Researcher: The target is a CARD domain-containing protein from Aquificota: MLRDENLKALAREKFHHFKTLEKKHQELDDIIDKMEKKRVLTPQEEVELEKLKKERLRLRDEMLLLMKKAKEESEK

The starting nanobody is: QLQLVESGGGLVQAGGSMRLSCAASGTGSIAGYGWHRQAPGKQRELVAKIIYSYAKYDDSVKGRFTISRDNTKNTVYLQMNSLKVEDTAVYYCAAILRPFEPWTYWGQGTQVTVSS

The two are predicted to dock like this:
Amino acid sequence: MLRDENLKALAREKFHHFKTLEKKHQELDDIIDKMEKKRVLTPQEEVELEKLKKERLRLRDEMLLLMKKAKEESEK
Amino acid sequence: QLQLVESGGGLVQAGGSMRLSCAASGTGSIAGYGWHRQAPGKQRELVAKIIYSYAKYDDSVKGRFTISRDNTKNTVYLQMNSLKVEDTAVYYCAAILRPFEPWTYWGQGTQVTVSS
């Protein structure tokens, strides 16, 4: 995680969209954490939590893709 | 596929209160709503959003505005208290069918005018 901070900084510099993804990812983490701390979730809340976790994964994959692209461009 | 209709705008004195409503009709399960505003000569800005039951506010309205939703009516509300002249704007309702996607569906807007 900490060694990714340099690569995140490079991705922020190369891709304006990366900061937006980071903010969305952090907001999703906050919501998911709050929901997982509830003692009981309704069936509807369980479905909502699953959808939020899928979105978090999608954002993480997109962020990792941009980080990989930033590294490849810096190595040219 | 979704139509959004805002209501409740108008003229109010500074320090007053106003409640905006936005009714959604059409197909699809709504993950979230947003209230946005655009003052003359300024860019449209997000004021408050609610994703499922999670609400978030712009710092300029925190503590004064409250977003809520009634899923049985497919309606979102914005309760605006302690209104300031700076809150004068056209207020737009927006909706998304999946969390954290770009705002896809928009209402036509309702004018809120706060007089001193």

Modeller: All structures and outcomes here are computed predictions, untested by experiment.

Researcher: The first trial is Ala31Leu in the binder's CDR1, numbering each chain sequentially. The alanine has no steady contact with the target. Is a gain in affinity predicted?

Modeller: No, predicted affinity falls, and the variant has no reliable bound position. Leucine may be too bulky here, though no contacts show this. The starting sequence remains the working design.

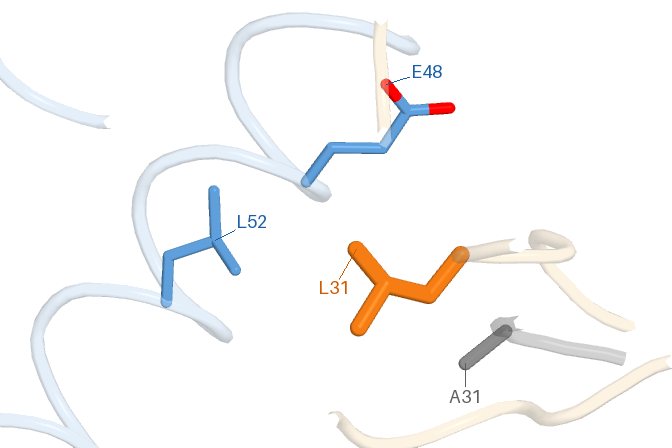
Ala31Leu beside target Glu48 and Leu52, with the old side chain gray, the new one orange and target residues blue. Throughout, dashed lines are the polar contacts of just the one model drawn; the description keeps to bonds found in a majority of the models.

Researcher: In CDR2, Lys56 rests against target Glu27. Would Lys56Tyr strengthen the modelled grip?

Modeller: No, the modelled grip weakens, so the change is dropped. The binder cannot be placed with confidence, perhaps because a large, rigid ring fits poorly beside that glutamate.

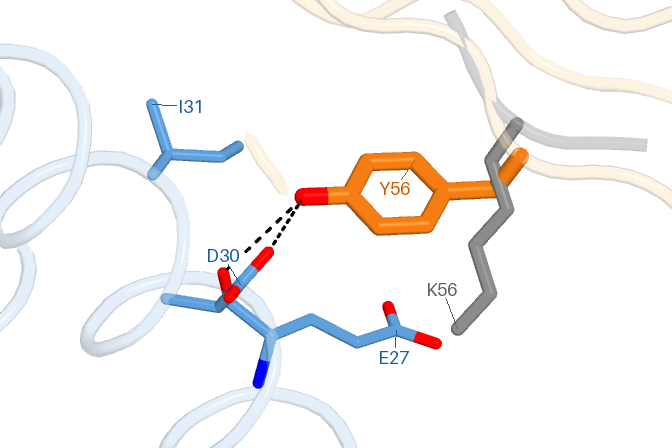
Lys56Tyr with target Glu27, Asp30 and Ile31.

Researcher: Lys56Ser shortens that same side chain lying against target Glu27. What is the prediction for complex formation?

Modeller: It is predicted to be favoured, and Lys56Ser enters the working design. Serine makes no steady contact, which suggests that accommodating a long side chain here costs more than its contact returns.

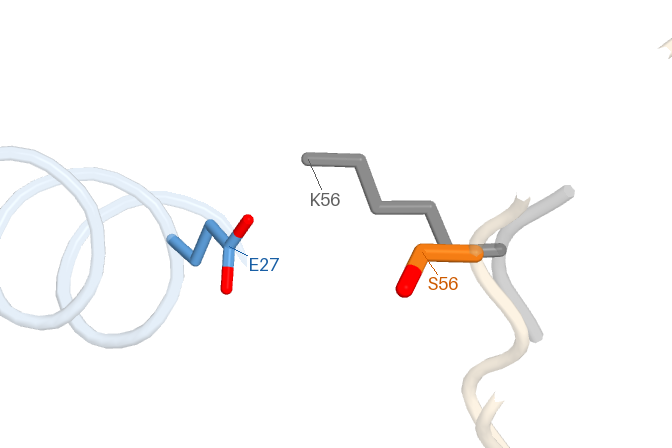
Lys56Ser with target Glu27.

Researcher: Next come Lys49Arg in CDR2 and Phe100Tyr in CDR3. The lysine forms a salt bridge with target Glu27, and the phenylalanine lies against target Lys24, Glu27, Leu28 and Ile31. Does predicted affinity rise?

Modeller: No, it is predicted to stay about the same, and neither change is kept. Arginine preserves the salt bridge. Tyrosine keeps the packing and adds a hydrogen bond to target Glu27 and a backbone one to target Lys24, while binder Tyr54 loses touch with target Lys34. The gains and losses may cancel.

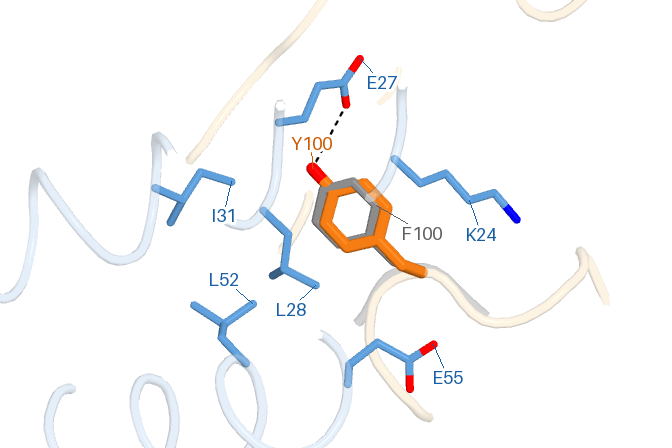
Phe100Tyr with target Lys24, Glu27, Leu28 and Ile31.

Researcher: Phe100Gly takes that ring off the same target patch, and comes with Thr104Pro at a CDR3 position with no steady contact. Is the grip expected to tighten?

Modeller: Yes, predicted binding strengthens, and both join the working design. Gly100 makes a backbone hydrogen bond to target Lys24, Pro104 stays off the interface, and binder Ile51 now meets target Ile31. Losing the ring may let the binder settle differently, or proline may steady the loop; the trial cannot separate the two.

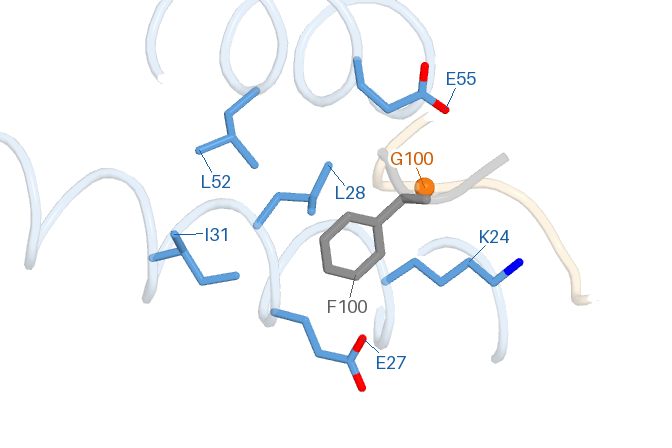
Phe100Gly with target Lys24, Glu27, Leu28 and Ile31.

Researcher: Tyr54 in CDR2 covers Ile31, Lys34 and Met35 on a target helix. How is Tyr54Leu predicted to affect complex formation?

Modeller: It is predicted to be strongly disfavoured, so tyrosine stays. No dependable bound arrangement emerges. Leucine is hydrophobic too, but probably cannot replace a broad ring spread across isoleucine, methionine and the hydrocarbon stem of a lysine.

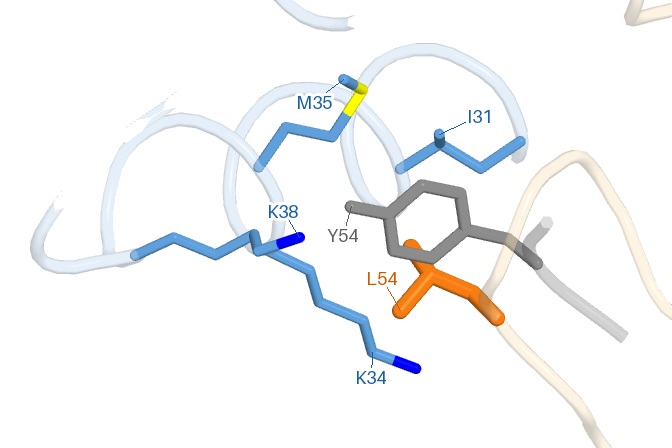
Tyr54Leu with target Ile31, Lys34, Met35 and Lys38.

Researcher: Tyr54Thr replaces the same ring over target Ile31, Lys34 and Met35 with a small side chain bearing a hydroxyl. Is that a predicted gain in affinity?

Modeller: No, predicted affinity drops sharply, and the change is discarded. The binder's placement is again uncertain. Threonine is probably too short to span the patch, and its hydroxyl sits far from where tyrosine's would.

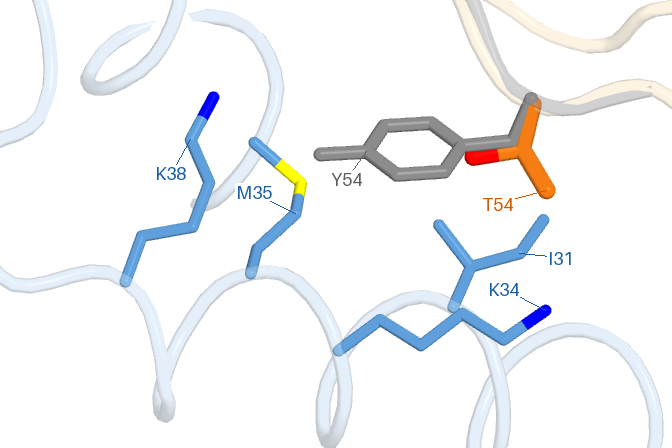
Tyr54Thr laid onto the earlier design's pose, with target Ile31, Lys34, Met35 and Lys38.

Researcher: Tyr54Phe alters that ring again, together with Arg98Asn in CDR3. The arginine forms a salt bridge with target Glu55 but also sits near the like charge of target Arg58. Would the modelled grip strengthen?

Modeller: No, it is predicted to weaken greatly, and neither change is kept. There is no trustworthy complex to inspect. Asparagine cannot form the salt bridge, which may outweigh any relief from repulsion, but the missing tyrosine hydroxyl could also matter.

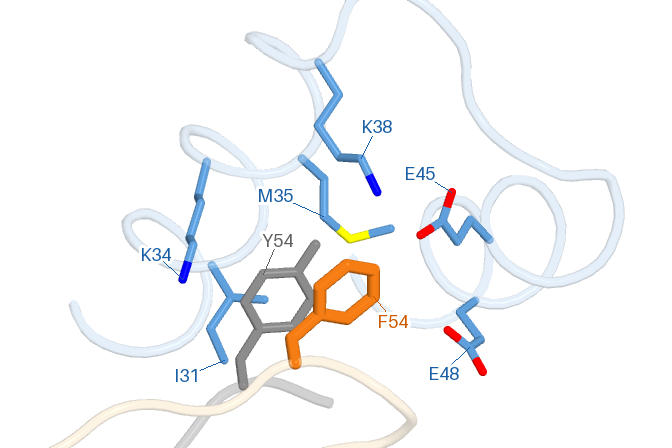
Tyr54Phe with target Ile31, Lys34, Met35, Lys38, Glu45 and Glu48.

Researcher: Ala55Pro in CDR2 and Trp103Phe in CDR3 both replace residues without steady target contacts. What is predicted for the complex?

Modeller: Its formation is predicted to be favoured, and both changes enter the working design. Neither new residue engages the target, but binder Arg98 and Pro99 now press against target Glu55. The effect is presumably indirect, perhaps through loop shape, and either change could be responsible.

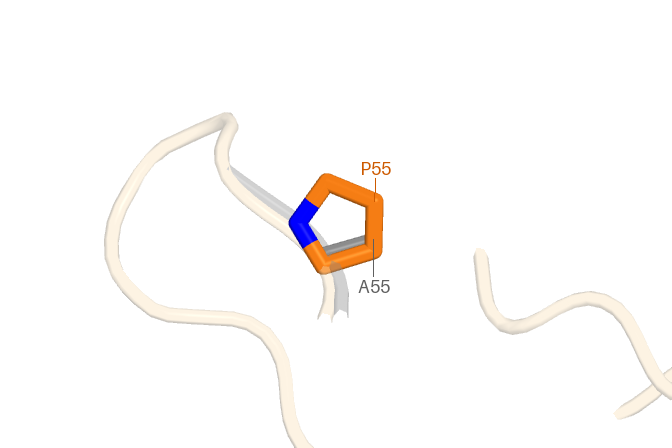
Ala55Pro, with no target residue close enough to be drawn.

Researcher: Now Tyr52Pro with Pro102Ala. The CDR2 tyrosine leans on target Glu48 and Leu52, while the CDR3 proline only grazes target Lys24. Does computed affinity improve?

Modeller: No, computed affinity falls steeply, so the working design stands. The variant has no clear docking position. Proline at 52 removes an aromatic surface and constrains the backbone, a plausible cause, although alanine at 102 might also loosen CDR3.

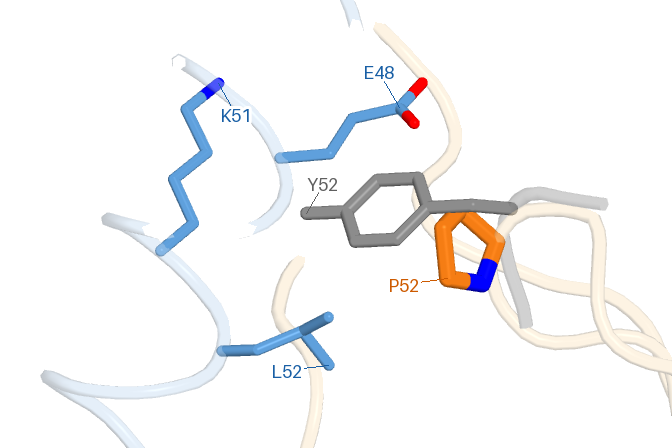
Tyr52Pro laid onto the earlier design's pose, with target Glu48, Lys51 and Leu52.

Researcher: Tyr52Arg puts a positive charge where the ring meets target Glu48 and Leu52. It comes with Ser56Asn, where the serine now just brushes target Glu27. Is a firmer hold expected?

Modeller: No, a much weaker hold is expected, and both are dropped. No convincing placement appears. Arginine could in principle pair with target Glu48, but it may pack less well or be repelled by target Lys51. The asparagine's share is unknown.

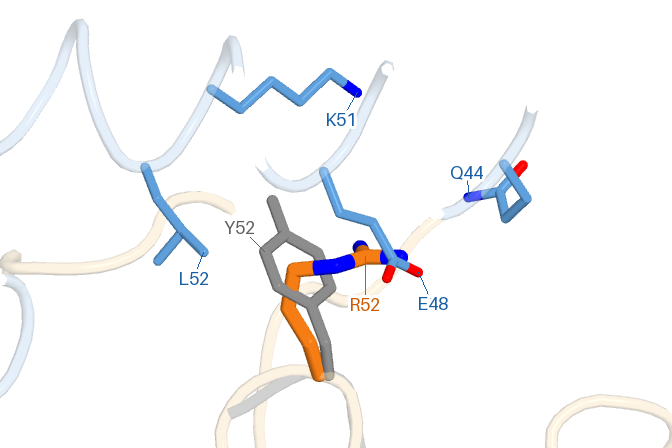
Tyr52Arg laid onto the earlier design's pose, with target Gln44, Glu48, Lys51 and Leu52.

Researcher: Take Lys49Thr with Tyr54Phe. The lysine lies along target Glu27 in a salt bridge, close to target Lys24, and the tyrosine covers target Ile31, Lys34 and Met35. How does predicted complex formation respond?

Modeller: It is predicted to be heavily disfavoured, and the pair is set aside. Thr49 has no steady contact, and binder Ile51 leaves target Glu27. Phe54 keeps target Ile31 and Met35 but trades Lys34 for Glu45 and Glu48. Binder Tyr52 gains target Lys51, and binder Ser53 hydrogen bonds to target Glu48. CDR2 seems to shift, and its new contacts apparently do not make up for those lost.

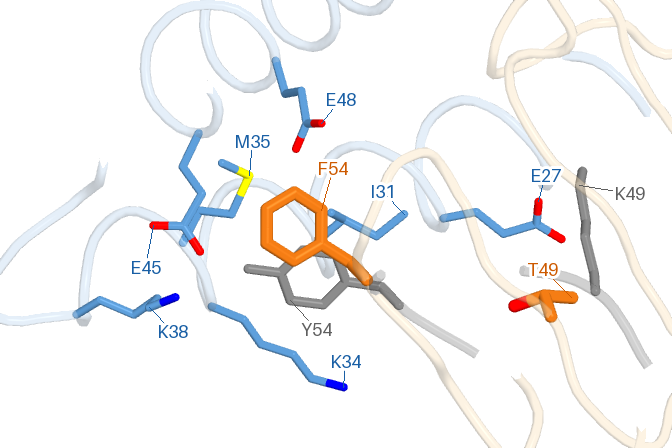
Tyr54Phe and Lys49Thr with target Glu27, Ile31, Lys34, Met35, Glu45 and Glu48.

Researcher: Tyr54Phe, on that same patch, is now paired with Gly100Pro. The glycine lightly touches target Lys24, Leu28 and Leu59. Is this a gain in predicted affinity?

Modeller: No, predicted affinity is far lower, and neither is adopted. Phe54 keeps the patch and adds target Lys38, Pro100 sits against target Lys24, Glu27 and Leu28, and binder Tyr52 gains target Met35 and a hydrogen bond to target Glu48. Binder Lys49 and Ile51 lose their packing against target Glu27, but the contacts do not readily explain so large a fall. Every variant with Phe54 fares badly, hinting that the hydroxyl matters, though that change never appears alone.

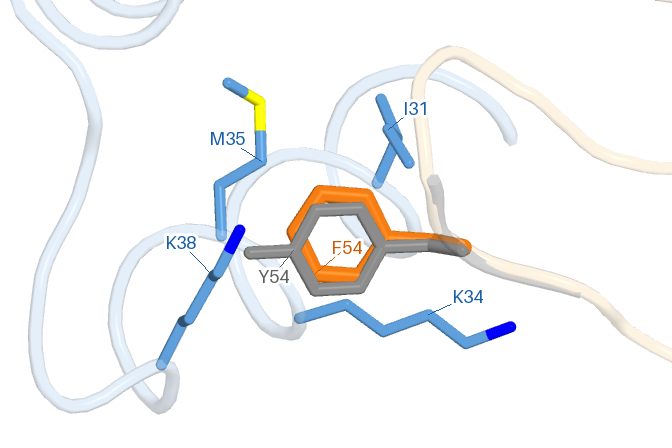
Tyr54Phe with target Ile31, Lys34, Met35 and Lys38, the old binder laid onto the new pose.

Researcher: Gly32Ser changes a CDR1 residue with no steady contact, and Ser56Lys restores lysine where serine skims target Glu27. Would the modelled grip be stronger?

Modeller: No, the modelled grip is weaker, so the working design is unchanged. Ser32 makes no steady contact, Lys56 only skims target Glu27, and binder Lys49 loses its packing there while moving away from target Lys24. Lysine at 56 may disturb Lys49, which would fit the earlier gain from serine, but Gly32Ser could contribute.

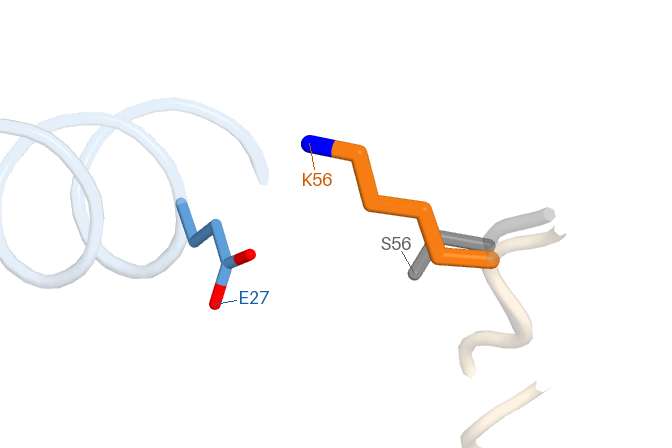
Ser56Lys with target Glu27.

Researcher: In CDR3, Pro99 nestles against target Leu52 and Glu55, and Glu101 makes a backbone hydrogen bond to target Lys24. What is the prediction for Pro99Phe with Glu101Trp?

Modeller: Complex formation is predicted to be strongly disfavoured, and both are rejected. The bound geometry is unresolved. Two large aromatic side chains may crowd the interface, and the loop also loses proline's restraint.

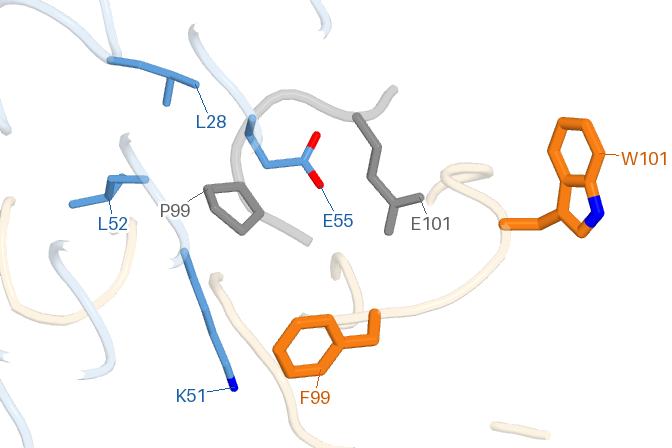
Pro99Phe and Glu101Trp laid onto the earlier design's pose, with target Leu28, Lys51, Leu52 and Glu55.

Researcher: Consider Arg98Gly with Pro99Asn. The arginine rests on target Glu55 in a salt bridge, near target Arg58, and the proline touches target Leu52 and Glu55. Is affinity predicted to increase?

Modeller: No, a large loss of affinity is predicted, and neither change carries forward. The binder has no reliable position. Together the changes remove a charge partner and a packing surface, and probably make CDR3 more flexible.

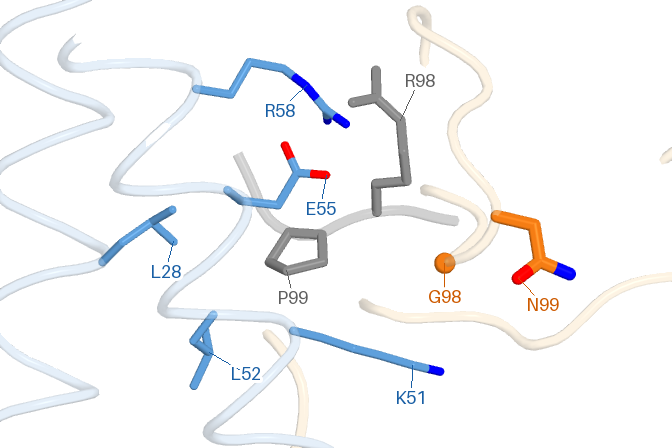
Pro99Asn and Arg98Gly laid onto the earlier design's pose, with target Leu28, Lys51, Leu52, Glu55 and Arg58.

Researcher: Which design is best overall?

Modeller: The one carrying Ala55Pro, Lys56Ser, Phe100Gly, Trp103Phe and Thr104Pro. It is predicted to be far better than the start, with a confidently modelled interface: QLQLVESGGGLVQAGGSMRLSCAASGTGSIAGYGWHRQAPGKQRELVAKIIYSYPSYDDSVKGRFTISRDNTKNTVYLQMNSLKVEDTAVYYCAAILRPGEPFPYWGQGTQVTVSS

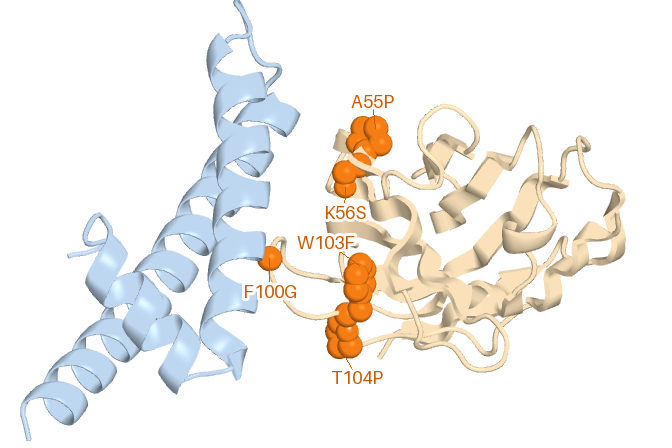
The whole final complex, with the target pale blue, the binder pale orange and side chains that differ from the start as orange spheres.

Researcher: What does this target want from a binder?

Modeller: The predictions favour packing on its helices, flanked by positive charges that meet its glutamates. In CDR2, Tyr54 covers target Ile31, Lys34 and Met35, Tyr52 covers target Glu48 and Leu52, Ile51 meets target Glu27 and Ile31, and Lys49 pairs with target Glu27. In CDR3, Arg98 pairs with target Glu55, Pro99 fits against target Leu52 and Glu55, and Glu101 makes a backbone hydrogen bond to target Lys24.

Around these, the predictions favour a small serine at binder position 56 and, as pairs, Gly100 with Pro104 and Pro55 with Phe103. They argue against bulk at binder positions 31 and 56, and against replacing Tyr54. Paired changes also caution against losing the binder's Tyr52, Pro99 or positive charges at 49 and 98. Extra contacts alone do not ensure better predicted binding, and trimming a side chain at the edge can help.